# Reading side-chain swaps in a minibinder for a bacterial nucleotidyltransferase domain protein

The target is a bacterial nucleotidyltransferase domain-containing protein.

Target sequence: MGWPQLNHARMPVVLKEIPPLPPGWLKVSEHRERWECLRREAQEEARRLARILVDEYGALRVWLIGSTAGVWIFHEYSDVDIVVEGLDDRTFTRAWTRVPDLSRFRIDLRPRDELSDERWARLIPRPVLLAERP

Starting binder: MNLSPEEILSEILKAMDRIESMGLSGALDRDIAEEISMKLVIAHMKLEKAMSEGDEERTKFLSLHIQGFLQWVDNYVN

Every structure and every change in binding described here is computed, not measured.

## L28K and H65Y

Do L28K and H65Y together enhance affinity, leave it alone or harm it? They are predicted to harm it badly. In the starting design, our first reference, binder Leu28 sits in a loop and grazes target Trp3. Binder His65, in helix 3, lies against target Leu21 and Trp25 and hydrogen-bonds to the backbone of Pro20. The mutant cannot be placed reliably, and neither swap can be blamed alone.

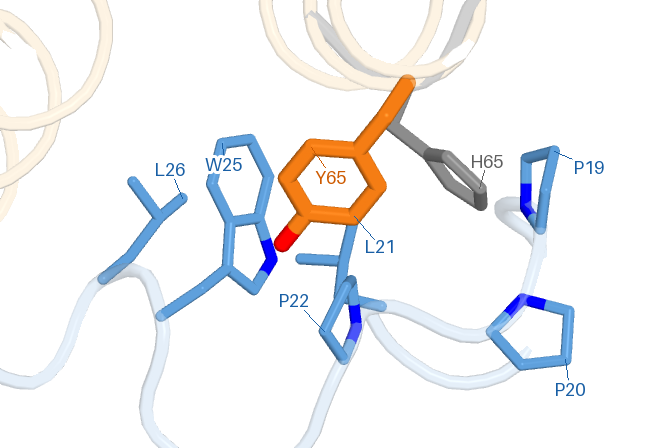
H65Y, laid onto the earlier pose near target Pro20, Leu21 and Trp25, with the old side chain gray, the new one orange and target residues blue. Here and below, any dashes link polar atoms that lie close in one sampled model; the description keeps to bonds found in a majority of the models.

## L24K and M38G

Does the L24K and M38G mutant retain, exceed or fall short of the reference's binding? It is predicted to fall short. Position 24, in helix 1, meets target Trp72 as either leucine or lysine. In helix 2, Met38 nestles among target Val28, Arg32, Trp35 and Ile73, a space glycine leaves nearly empty. The binder shifts, and its Glu48 loses a hydrogen bond to target Tyr77. The cavity is a likely cause, though the lysine may contribute.

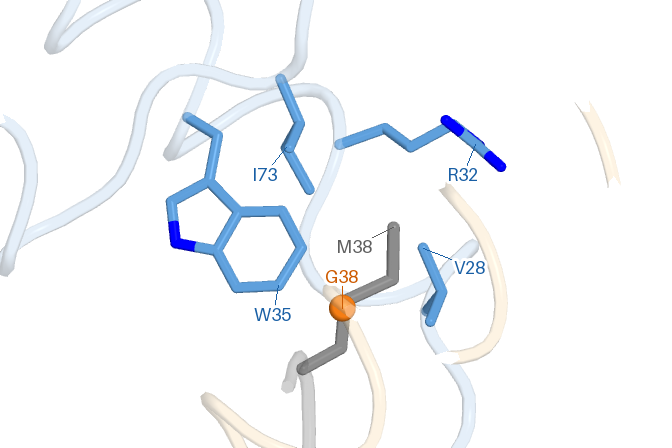
M38G with target Val28, Arg32, Trp35 and Ile73.

## A43I

Would A43I outcompete the reference for the target? No, the prediction is that it would lose. Binder Ala43, in helix 2, only brushes target Leu26, and with isoleucine no dependable complex emerges. There may be too little room for a branched side chain.

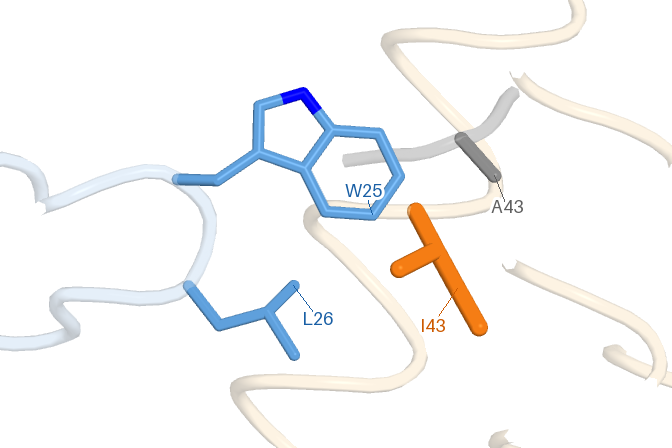
A43I with target Trp25 and Leu26.

## W72M

Should W72M be considered a downgrade? Yes, as modelled. The binder's own Trp72, in helix 3, covers target Val14 and Ile18. With methionine the binding mode becomes uncertain, perhaps because a slim, flexible chain cannot replace a broad ring on this nonpolar loop.

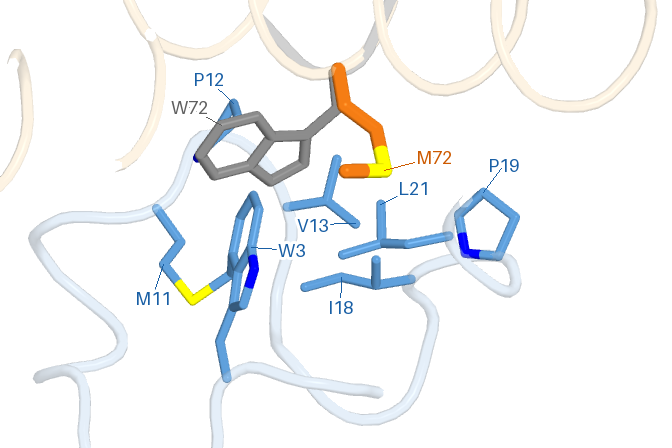
W72M with target residues including Val13, Ile18 and Pro19.

## L62W

Is L62W enhancing, neutral or detrimental? Detrimental, by prediction. Binder Leu62, in helix 3, rests against target Trp25, and the mutant finds no convincing placement. A second bulky ring may crowd a spot that leucine already fills.

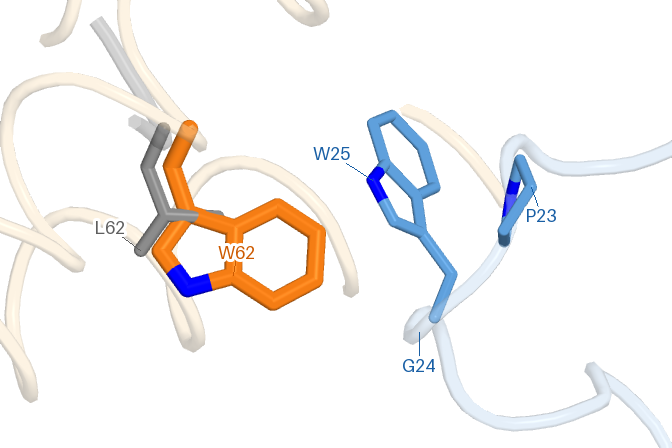
L62W with target Pro23, Gly24 and Trp25.

## H65W

How does H65W measure up to the reference's binding? It is predicted to exceed it. Binder Trp65 gives up histidine's hydrogen bond to target Pro20 and its contact with Trp25, lying instead against Leu21 and Pro22. The binder shifts, bringing its Ile32, Glu35 and Ile36 onto target Ile18, while losing contacts with Leu26 and the salt bridge from its Glu35 to target Arg32.

A wide ring plausibly suits this proline-rich loop, although the earlier tyrosine, tested only alongside L28K, leaves open whether other rings would serve. This mutant becomes the reference.

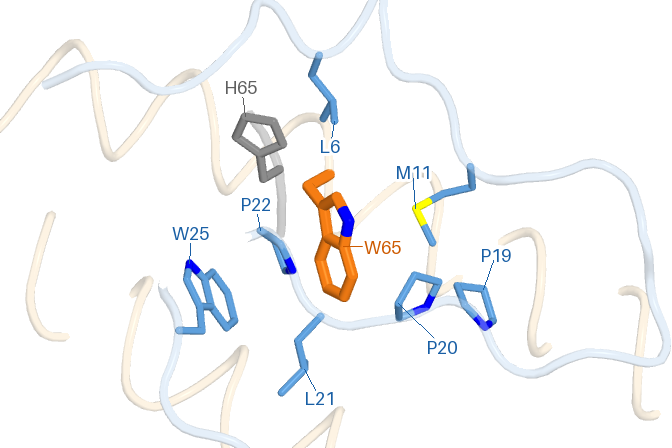
H65W with target Pro20, Leu21, Pro22 and Trp25.

## E20V

Would E20V beat the reference to the target? No, it is expected to lose by a wide margin. Binder position 20, in helix 1, touches target Trp72 before and after, and binder Glu34 even gains a salt bridge to target Arg32. The contacts do not explain the loss, though valine's poor fit to helices might matter.

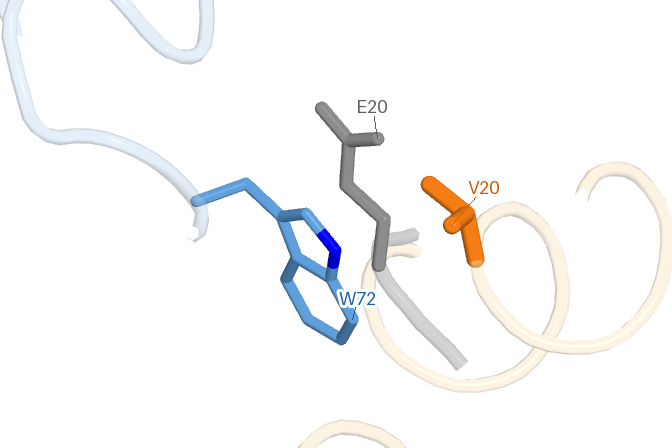
E20V with target Trp72.

## S52E

Is S52E a step down? No, the prediction is essentially a lateral move. Neither serine nor glutamate at this helix 2 position keeps in touch with the target, so the added charge presumably faces solvent. The reference keeps serine.

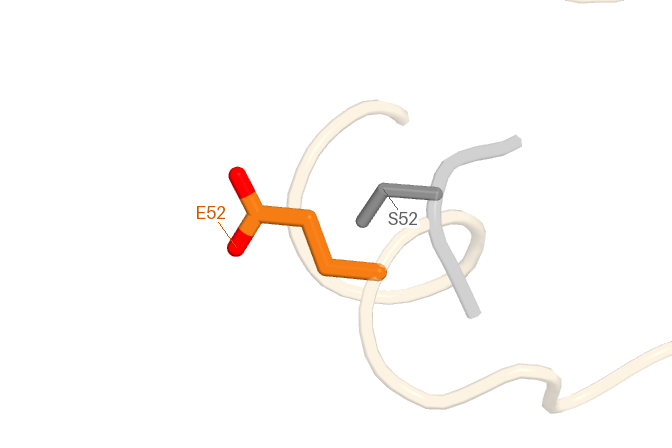
S52E, with no target residue close enough to draw.

## A43G

Does A43G help affinity, hurt it or do neither? Neither, as computed. Binder Ala43 now skims target Trp25. Glycine loses that touch, and binder Met38 parts from target Ile73. Together with A43I, this suggests that the position tolerates shrinking better than growth. Alanine stays.

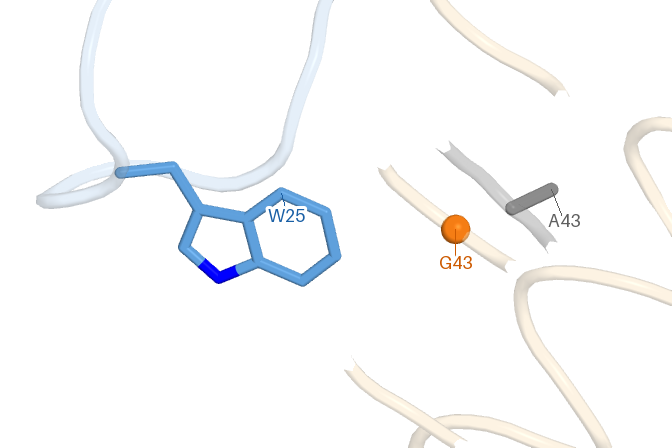
A43G with target Trp25.

## L13W and H44L

Does the L13W and H44L mutant match, surpass or trail the reference? It surpasses it in predicted binding. Binder Leu13, in helix 1, has no lasting target contact, whereas tryptophan reaches target Tyr77. In helix 2, Leu44 stays against that tyrosine but lacks the hydrogen bond His44 makes to it. Binder Glu48 also settles against Tyr77, and binder Glu34 pairs with target Arg32, while binder Ile32 leaves target Ile18.

Enclosing the tyrosine in nonpolar surface may outweigh the lost bond, but the swaps cannot be credited separately. Both enter the reference.

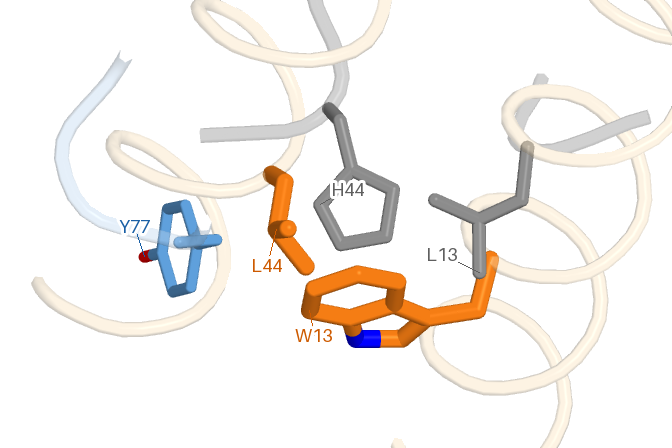
L13W and H44L with target Tyr77.

## I42V

Would I42V win a contest with the reference? No, it would be expected to lose. Binder Ile42, in helix 2, lies among target Leu21, Trp25, Val28, His31 and Trp35. Valine, one carbon smaller, misses Val28 and Trp35, and binder Val41 slips off target Tyr77. The pocket appears underfilled.

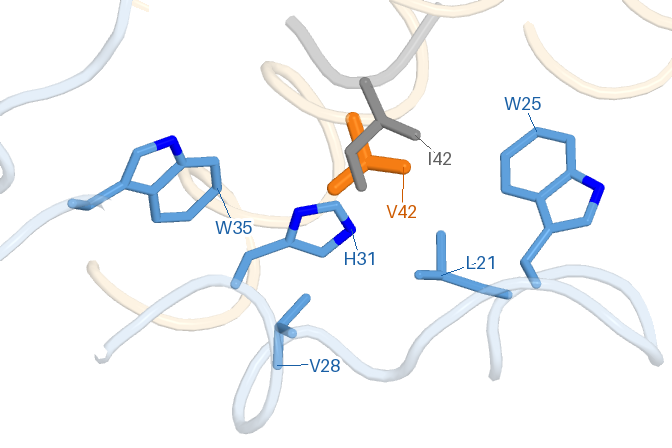
I42V with target Leu21, Trp25, Val28, His31 and Trp35.

## K39Q

Does K39Q count as a downgrade? Yes, a large predicted one. Binder Lys39, in helix 2, stretches along target Ile18, Leu21 and Val28 and hydrogen-bonds to the backbone of Pro19. With glutamine, no trustworthy arrangement is found. Its amide may sit poorly among these nonpolar neighbours.

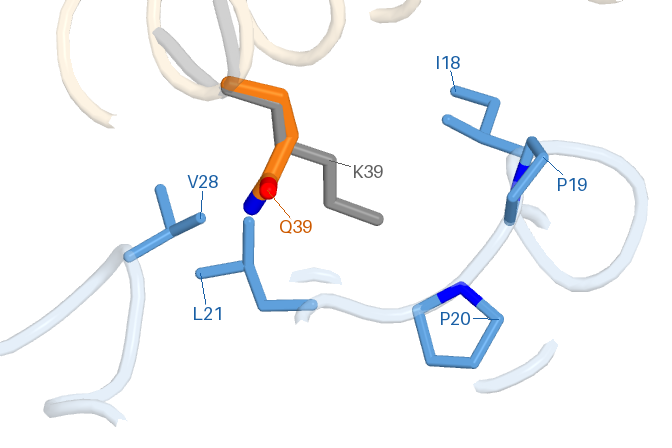
K39Q, laid onto the earlier pose near target Ile18, Pro19, Leu21 and Val28.

## K39V

Is K39V beneficial, neutral or harmful? It is predicted to be neutral. Valine gives up lysine's contacts and only grazes target Leu26. The binder shifts, with its Glu35 leaving target Ile18 and replacing Glu34 as the partner of target Arg32. Lysine's charge and hydrogen bond therefore seem dispensable, and their loss alone cannot explain the glutamine result. The reference retains lysine.

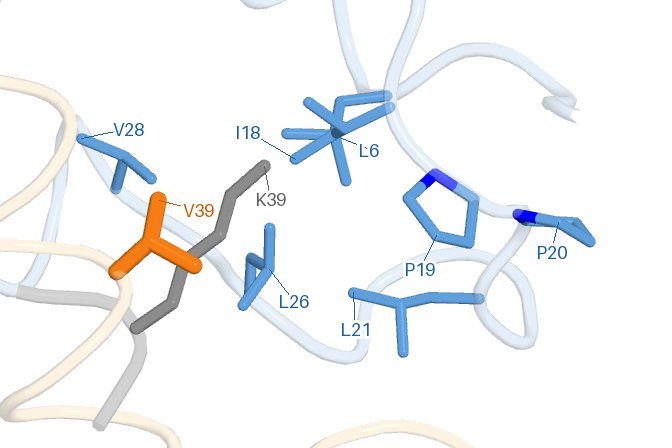
K39V with target Ile18, Pro19, Leu21, Leu26 and Val28.

## I19E

Does I19E keep, improve on or fall below the reference's binding? It falls far below in the prediction. Binder Ile19, in helix 1, has only a faint contact with target Trp72, yet the mutant has no reliable bound position. So small a contact hardly explains this; the charge may instead disturb the binder's own core.

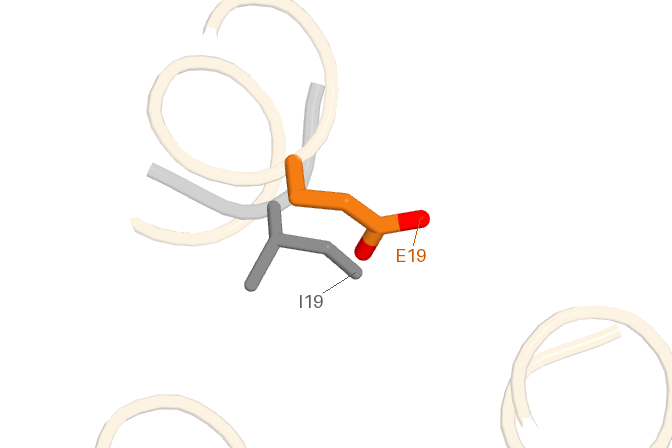
I19E, laid onto the earlier pose, with no target residue close enough to draw.

## S37Y

Would S37Y outcompete the reference? Yes, and by a wide predicted margin. Binder Ser37, in helix 2, scarcely reaches target Trp72 and Ile73. Tyrosine presses against both and against His75, to which it also hydrogen-bonds, while binder Ala33 loses contact with target Trp72. The ring seems to fill unused space while offering histidine a polar partner. This mutant is the new reference.

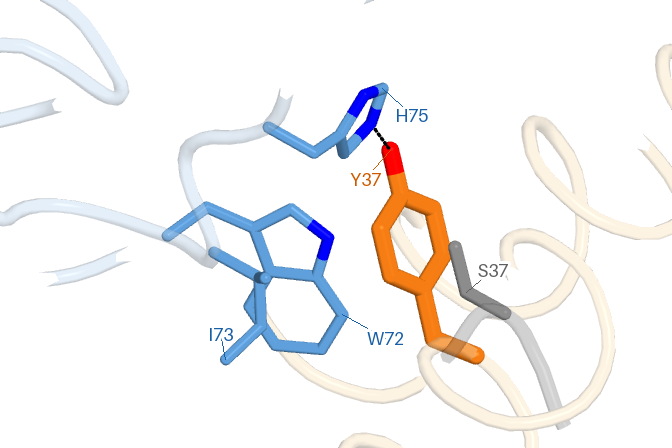
S37Y with target Trp72, Ile73 and His75.

## I42L

Should we call I42L a downgrade? Yes, according to the prediction. Binder Leu42 holds target Val28, His31 and Trp35 but lets go of Leu21 and Trp25. A new contact between binder Leu24 and target Val71 does not make up for it. Valine and leucine each miss a different side of the pocket, suggesting that isoleucine's shape matters as well as its size.

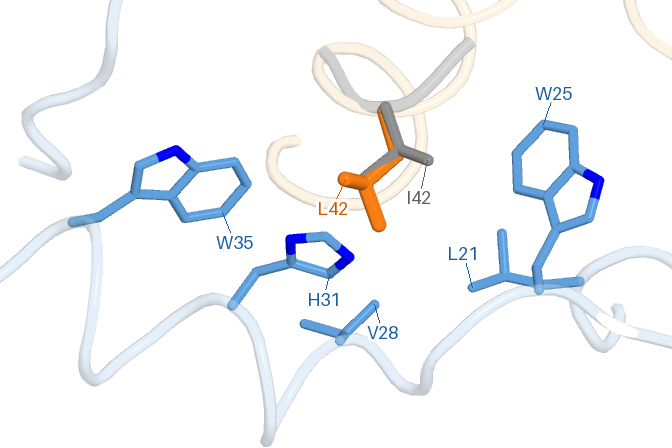
I42L with target Leu21, Trp25, Val28, His31 and Trp35.

## What the target wants

The best design carries L13W, S37Y, H44L and H65W, and is predicted to bind far better than the starting one.

Final binder: MNLSPEEILSEIWKAMDRIESMGLSGALDRDIAEEIYMKLVIALMKLEKAMSEGDEERTKFLSLWIQGFLQWVDNYVN

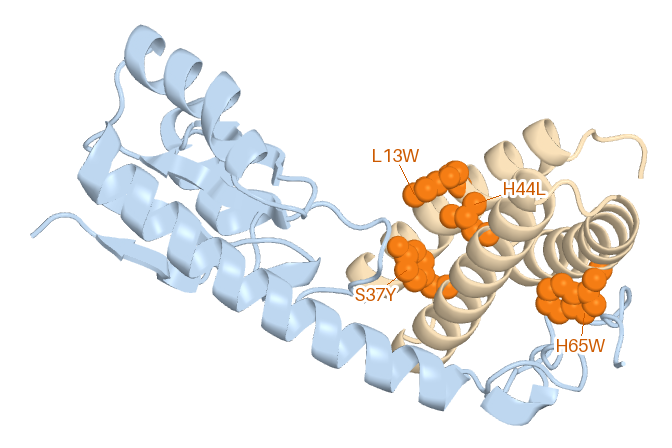
The final complex, with the target pale blue, the binder pale orange and the changed side chains as orange spheres.

The predictions favor a binder whose helix 2 fills the hydrophobic surface around target Val28 and Trp35. That means isoleucine at position 42 and probably a long nonpolar side chain such as methionine at 38.

On either side, they favor large rings against the target's loops. Binder Trp65 and Trp72 cover the stretch from target Ile18 to Pro22. Binder Tyr37, the largest single predicted gain, combines packing with a hydrogen bond to target His75. Binder Trp13 and Leu44, as a pair, flank target Tyr77.

The predictions argue against extra bulk at binder positions 43 and 62, glutamine at 39, valine in place of Glu20 and glutamate in place of Ile19. Individual hydrogen bonds and salt bridges often appear expendable, so the modelled preference is for nonpolar side chains shaped to the space available.